Designing a nanobody against 4a-hydroxytetrahydrobiopterin dehydratase

The target is 4a-hydroxytetrahydrobiopterin dehydratase from Bacteroidota.

Target sequence: MAGNNRNHLWDHKETRLERTFVLPSFQASLDFVAAVGAIAEACNHHPFIAIDYRTVVLYSTTHDEGNVVTDLDHELAQKIDAAFAAVD

Starting nanobody, numbered sequentially along the chain: QVQLVESGGGLVQAGGSLRLSCTASGYEYTPSYEAWYRQAPGKERELVAAIFSNGFTFYADSVKGRFTISRDNTKNTVSLQMDSLKPEDTAVYYCNAYRLDRPRRKSTDFWGQGTQVTVSS

A model of the two together, with the target as the first chain:
């Protein structure tokens, strides 16, 4: 997708990236969050994570830079999207 | 400068096996994340498997039970054992490594050039 390829599935707010994921079951939500956790540890950059049954909500921001979106947030989002696509 | 070199691709009959290897050079540090992606003609590149420095592994649903990712830290090599291959596994396979420079708080994704895997019916 030309012109909007950087994390276009995420909502780009003033201070953060947001995305909501819907999984086929609660167990699938837990498995997805385990992958998100592993990715966050690998990036040393951690999102807000909320699980509501089959729905997972993620927010990402860079606190050290005054709660703005940085390359760290975009890299995290790209890896999370790749993991979700692999199990969606 | 970091370079990732893939090997082990080729042509194989359905039901066969291949083992892909990716060897990194130029690192002083072990990557925190290593993965295999693949891209078939006309499709987007997709994550196939990942291995994390803490030993956690992740697999795409389409390959679970058939593919195994592993790392040999002494050889700085990540491998993908691909068993029970299907024609839909035909793609270019790319090695990916993600490195954090902890003293400088920087990150870099590295990609290999890719190796072709072709699975005939």
């Amino acid at each position: 997708m030309a012109g909007n390829n950087r994390n276009h599935l995420w909502d780009h707010k003033e201070t953060r990236l947001e995305r909501t994921f819907v999984l086929p079951s609660f167990q699938a939500s837990l498995d997805f969050v385990a992958a998100v956790g592993a990715i966050a540890e690998a990036c040393n950059h951690h999102p807000f994570i909320a699980i509501d049954y089959r729905t997972v909500v993620l927010y990402s921001t860079t606190h050290d830079e005054g709660n703005v979106v940085t390359d760290l947030d975009h890299e995290l989002a790209q890896k999370i999207d790749a993991a979700f696509a692999a199990v969606d | 400068q970091v370079q990732l070199v893939e090997s082990g691709g080729g042509l194989v009959q359905a039901g066969g096996s291949l083992r892909l290897s990716c060897t990194a050079s130029g690192y002083e540090y072990t990557p925190s994340y290593e993965a295999w992606y693949r891209q078939a003609p006309g499709k987007e590149r997709e994550l196939v498997a990942a291995i994390f420095s803490n030993g956690f592994t992740f697999y795409a649903d389409s390959v679970k039970g058939r593919f195994t990712i592993s790392r040999d830290n002494t050889k700085n090599t990540v491998s993908l054992q691909m068993d029970s291959l299907k024609p839909e596994d035909t793609a270019v396979y790319y090695c990916n490594a993600y490195r954090l420079d902890r003293p400088r708080r920087k990150s870099t994704d590295f990609w290999g050039q890719g190796t072709q895997v072709t699975v005939s019916s």

Every structure and effect described here is computed, and none rests on a measurement.

The first design makes the replacement L100G in CDR3 and is predicted to boost binding. Leucine rests against target C43 and N44, whereas glycine has no lasting contact, so the contacts do not explain the gain. G100 is carried forward in the template, the best design so far.

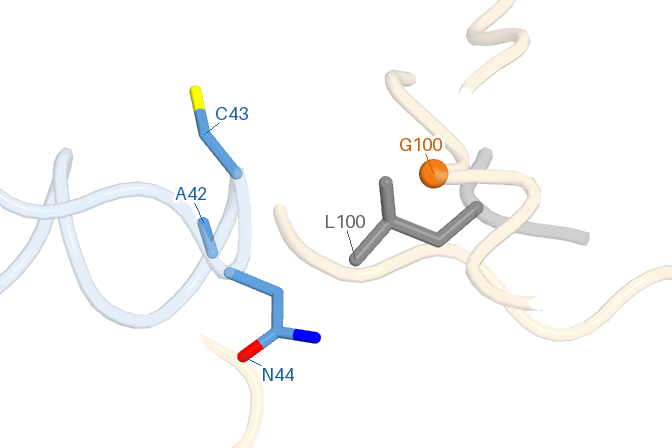
L100G beside target A42, C43 and N44, with the old side chain gray, the new one orange and target residues blue. These views use one predicted model apiece and draw its polar contacts as dashes; a bond that most other predictions lack is treated as absent in the text.

S107G, also in CDR3, outperforms the template in silico and is kept. Serine hydrogen-bonds to target E75, and glycine does so through its backbone. Binder Y98 and K106 now pack against E75, while binder S32 loses its hydrogen bond to target A42 and binder L47 leaves target A82. A more flexible loop may settle better around the glutamate.

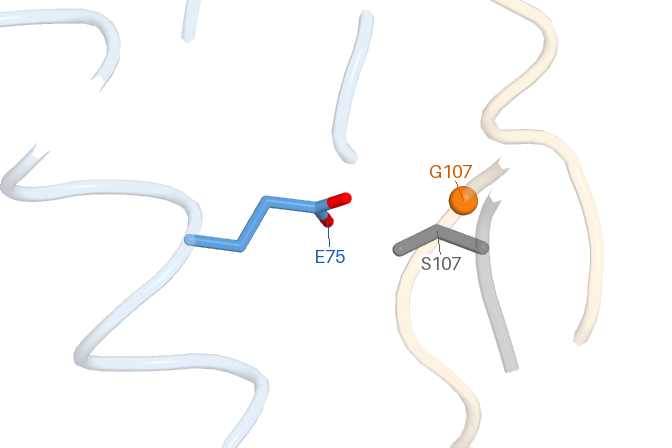
S107G beside target E75.

Pairing F52V with F58W in CDR2 is computed to be strongly unfavorable. Valine keeps target A38 and A42 but loses I39, while tryptophan keeps target A35 and A83 but loses A86 and V87. The nanobody shifts, and new CDR3 contacts with target N44, D64 and E65 evidently do not compensate. Either replacement could be responsible.

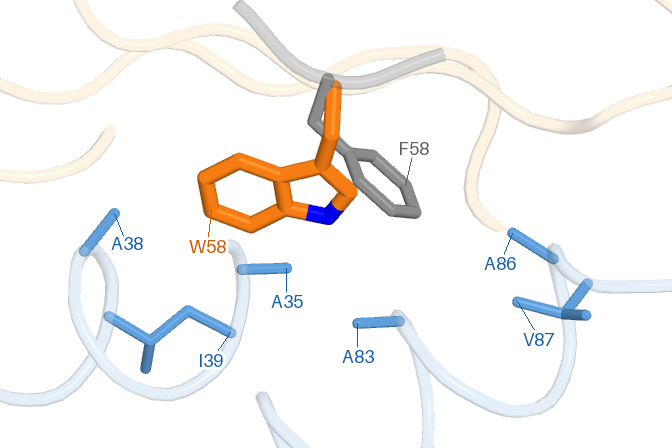
F58W among target A35, A83, A86 and V87.

F56Y in CDR2 leaves predicted binding about the same. Both rings cover target A34, A35 and A38, and tyrosine adds a hydrogen bond to the A35 backbone. That bond may only repay the cost of taking the hydroxyl out of water. The template retains F56.

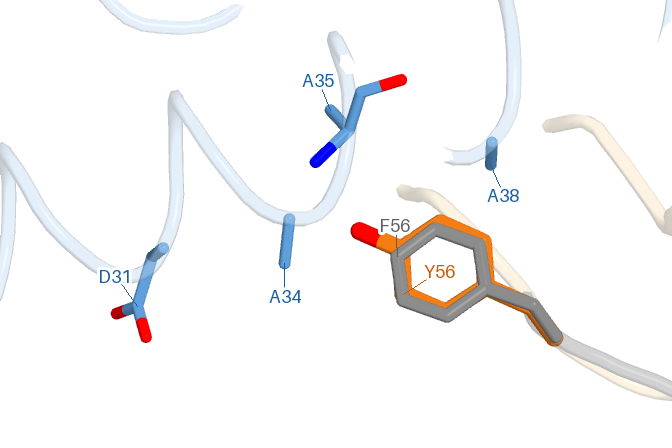
F56Y near target D31, A34, A35 and A38.

With Y33R in CDR1, the design underperforms badly in silico. The template's tyrosine lies against target A42 and K79 and hydrogen-bonds to the lysine. The variant cannot be placed reliably, but losing the ring and bringing a positive charge near K79 are plausible causes.

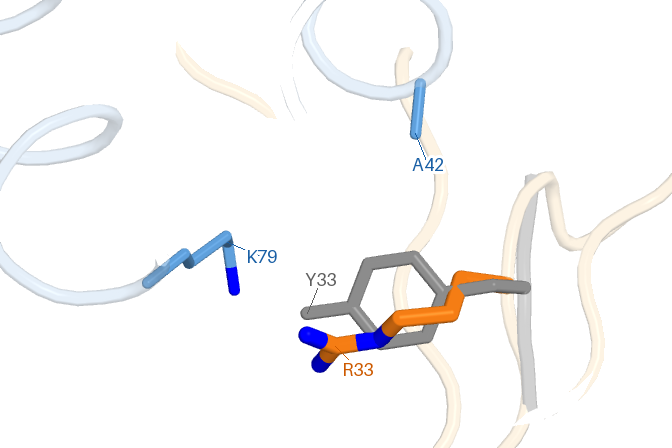
Y33R laid onto the template's pose, with target A42 and K79.

Y59F in CDR2 together with Y98M in CDR3 is predicted to diminish binding greatly. Either ring at 59 only grazes target V87. Y98 touches target A42, C43, E75 and K79 and hydrogen-bonds to E75, whereas methionine retains only C43 and K79. Binder Y33 also loses its bond to K79. Position 98 is the likelier cause, though it is not isolated here.

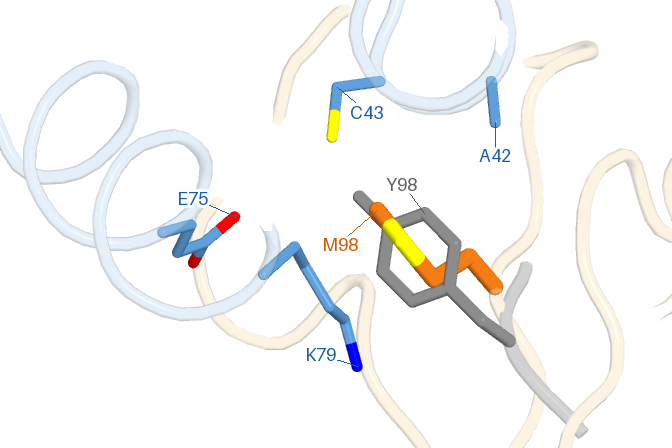
Y98M among target A42, C43, E75 and K79.

The next design combines Y98M with G100T and is computed to be highly unfavorable. Threonine hydrogen-bonds to the backbone of target A42, a residue that glycine only brushes. Methionine reaches target A42, C43 and K79 but again misses E75, and binder Y33 again loses its bond to K79. The repeated pattern casts suspicion on Y98M.

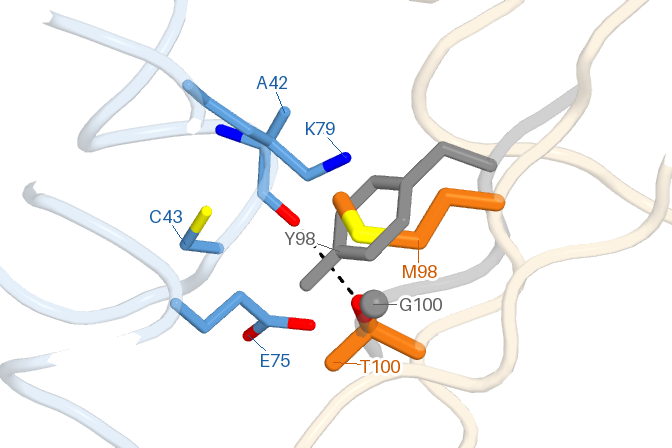
Y98M and G100T with target A42, C43, E75 and K79.

F58K in CDR2 is predicted to diminish binding sharply. Phenylalanine covers a nonpolar helical patch of target A35, A83, A86 and V87, and with lysine no dependable pose emerges. These small hydrocarbon side chains offer no partner for a charge, which probably makes lysine a poor match.

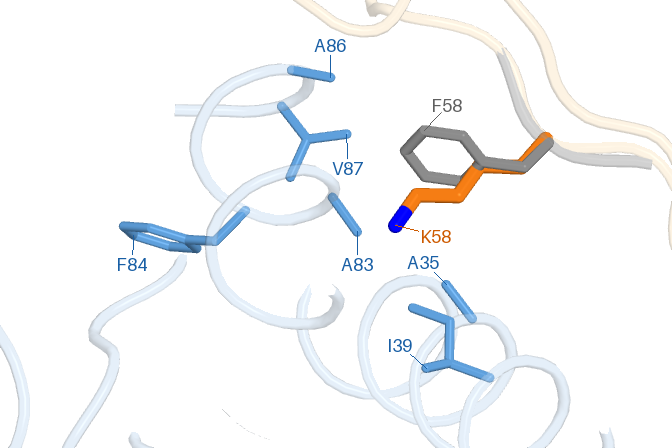
F58K laid onto the template's pose, with target A35, A83, A86 and V87.

Y98N, made alone, underperforms the template by a wide margin in silico. The variant's binding geometry is uncertain, but the result shows that position 98 matters in its own right. Asparagine can form hydrogen bonds, yet is presumably too short to reach target E75 while packing against C43 and K79 as tyrosine does.

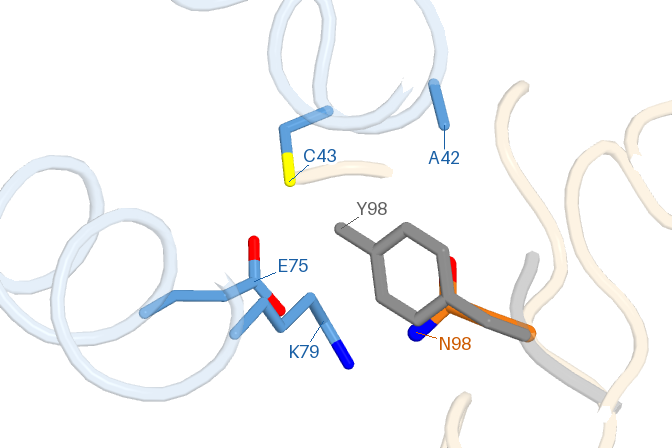
Y98N laid onto the template's pose, with target A42, C43, E75 and K79.

Back in CDR2, F56L is computed to be very unfavorable. Leucine makes no persistent contact where phenylalanine covers target A34, A35 and A38, although binder S32 regains its bond to the target A42 backbone. Hydrophobicity alone seems insufficient: alanines make a shallow surface that may need a broad, flat ring.

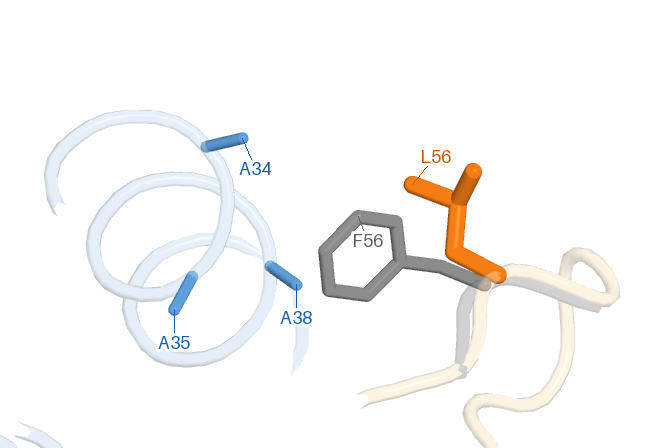
F56L beside target A34, A35 and A38.

The CDR3 replacement K106R is roughly neutral in silico. Lysine leans on target E75, and arginine adds a salt bridge to it and packing against target D71. Such charge pairs compete with water, which may be why little is gained. The template still carries only L100G and S107G.

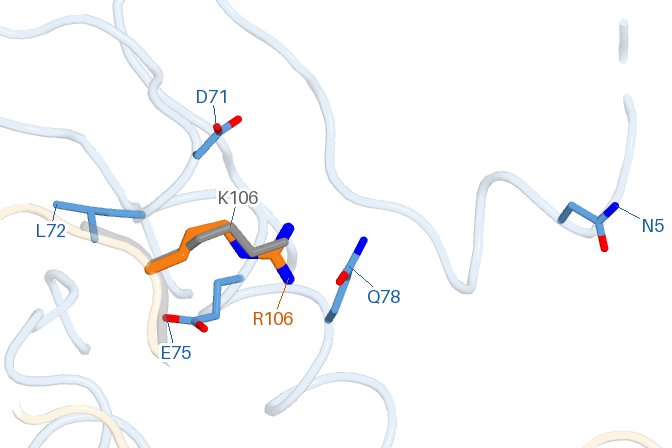
K106R near target D71, L72, E75 and Q78.

G100F and P103A, made together in CDR3, are predicted to boost binding. Where glycine only skims target A42, phenylalanine packs against C43, N44 and L72. Neither proline nor alanine at 103 holds a target contact. Binder R102 gains a hydrogen bond to target N44, and binder R105 forms salt bridges with target D64 and E65. Meanwhile binder K106 and G107 release target E75, and binder Y98 leaves target A42. The loop appears to rearrange, and neither replacement can take sole credit. Both enter the template.

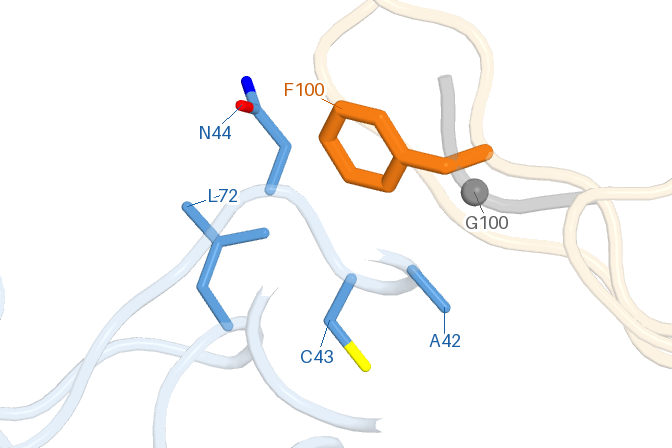
G100F among target A42, C43, N44 and L72.

On this template, R105W in CDR3 underperforms severely in silico. Arginine pairs with D64 and E65 in a target loop, while the tryptophan variant has no trustworthy pose. A bulky neutral ring cannot form those salt bridges, suggesting that positive charge matters here.

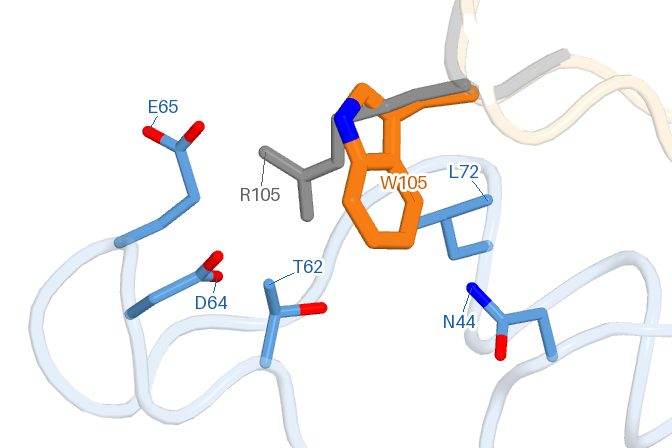
R105W laid onto the template's pose, with target N44, T62, D64 and E65.

A design with F52L in CDR2 and Y98H in CDR3 is predicted to diminish binding substantially. Leucine, like valine earlier, keeps target A38 and A42 but misses I39. Histidine holds only target K79, giving up C43 and E75. Binder Y33 also loses its bond to K79, and binder F100 its contact with C43. Both smaller side chains may underfill the interface, but their effects cannot be separated.

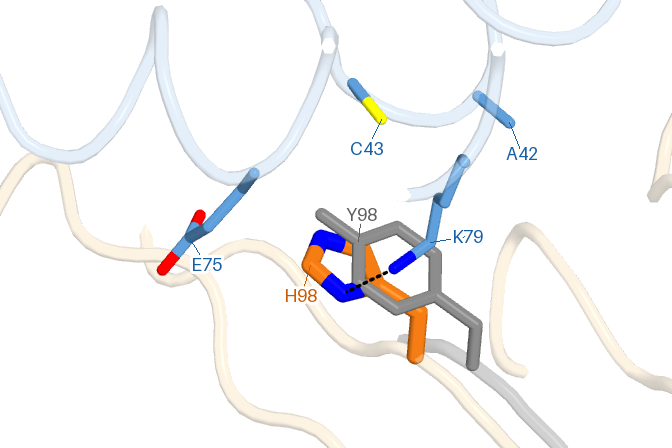
Y98H among target A42, C43, E75 and K79.

F100M performs about as well as the template in silico and is not adopted. Methionine touches target C43 but gives up the ring's packing on N44 and L72. Those contacts therefore seem dispensable, and the earlier gain from G100F with P103A probably does not require an aromatic ring.

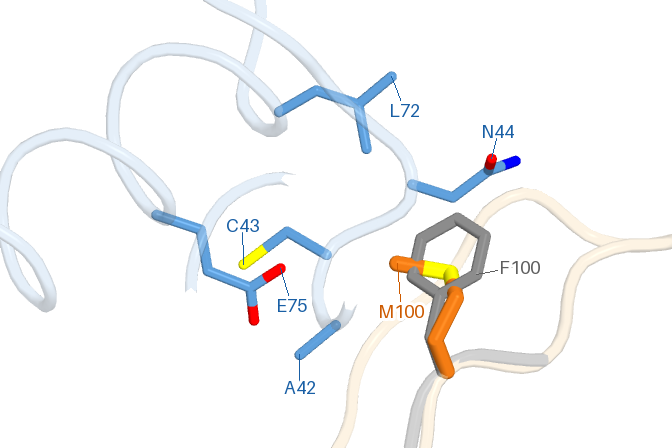
F100M near target C43, N44 and L72.

In CDR1, S32N is computed to be essentially neutral. Serine and asparagine both rest against target A42, so this position seems to accept either small polar side chain. S32 stays.

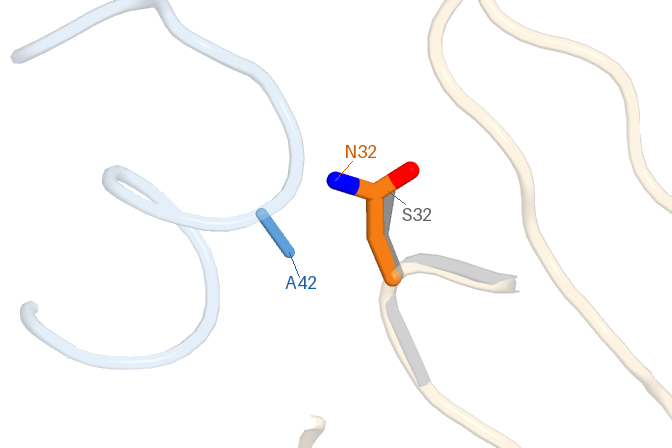
S32N beside target A42.

F56Y, now tried on the newer template, again makes little difference to predicted binding. The ring still covers target A34, A35 and A38, and its hydroxyl bonds to the A35 backbone. Agreement across both backgrounds suggests that the ring does the work. F56 is retained.

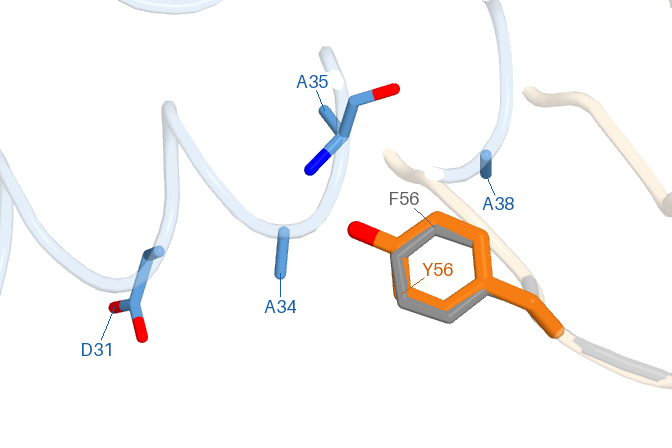
F56Y with target D31, A34, A35 and A38.

Combining S32H in CDR1 with F52Y in CDR2 is computed to be strongly unfavorable. In the template, S32 touches target A42 and F52 covers A38, I39 and A42, but the variant finds no convincing placement. Larger side chains might crowd A42, or the new hydroxyl might sit poorly against nonpolar I39.

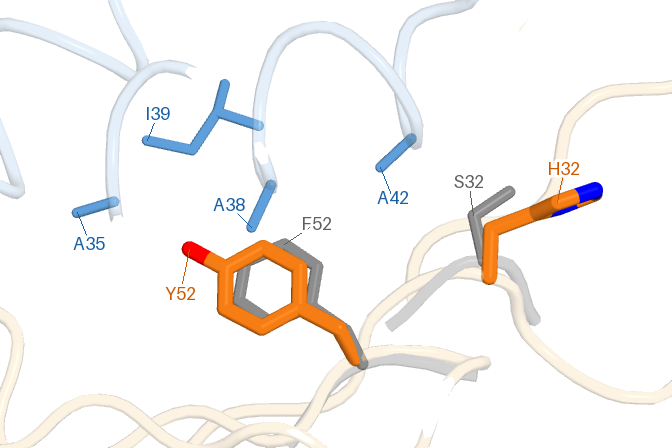
F52Y and S32H laid onto the template's pose, with target A35, A38, I39 and A42.

Y33I in CDR1 with F56L in CDR2 greatly underperforms in silico. The design removes the rings that meet target A42 and K79 and the target alanines A34, A35 and A38, and its own contacts cannot be assigned with confidence. F56L alone is already damaging on an earlier template, so isoleucine's share is unknown.

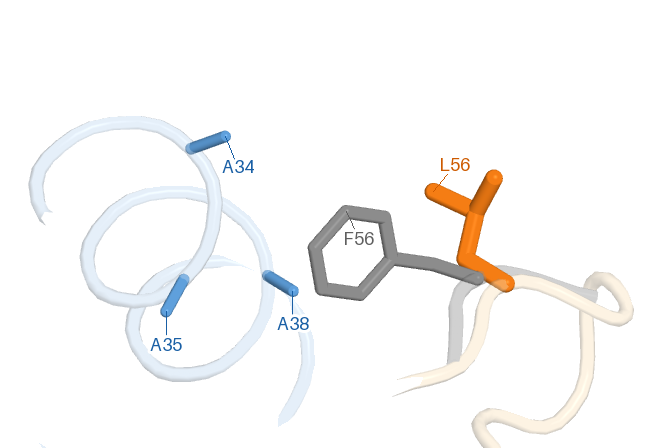
F56L laid onto the template's pose, with target A34, A35 and A38.

The best design overall carries L100F, P103A and S107G relative to the starting nanobody. It far outperforms that start in silico, and its interface is predicted with confidence.

Final sequence: QVQLVESGGGLVQAGGSLRLSCTASGYEYTPSYEAWYRQAPGKERELVAAIFSNGFTFYADSVKGRFTISRDNTKNTVSLQMDSLKPEDTAVYYCNAYRFDRARRKGTDFWGQGTQVTVSS

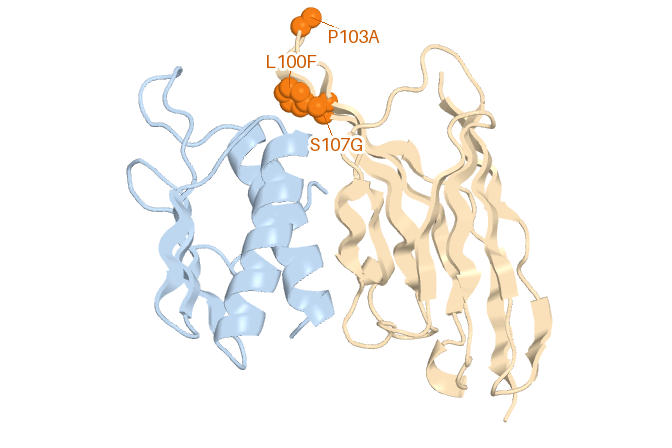
The final complex, with the target pale blue, the binder pale orange and side chains that differ from the start as orange spheres.

Against this target, the predictions favor aromatic rings laid over alanine-rich helices. Binder F52 covers target A38, I39 and A42, binder F58 covers target A35, A83, A86 and V87, and either phenylalanine or tyrosine serves at binder position 56. Where the surface turns charged, they favor tyrosines at binder 33 and 98, which combine packing with hydrogen bonds to target K79 and E75, respectively.

In CDR3, the predictions favor arginine at 105 facing target D64 and E65, glycine at 107, and phenylalanine or methionine at 100 alongside alanine at 103. Binder R102 bonds to target N44, binder D109 pairs with target K79 despite lying near the like-charged E75, and framework A60 and D61 meet target A86, though none of these binder positions is tested by replacement.

The predictions argue against leucine at binder 56, asparagine at 98, positive charge at 33 or 58, and tryptophan at 105. Resizing the rings at 52 and 58 also looks risky, although that evidence comes from paired replacements. An extra hydrogen bond at 56 or salt bridge at 106 brings no clear predicted benefit, so preserving the aromatic contacts comes first.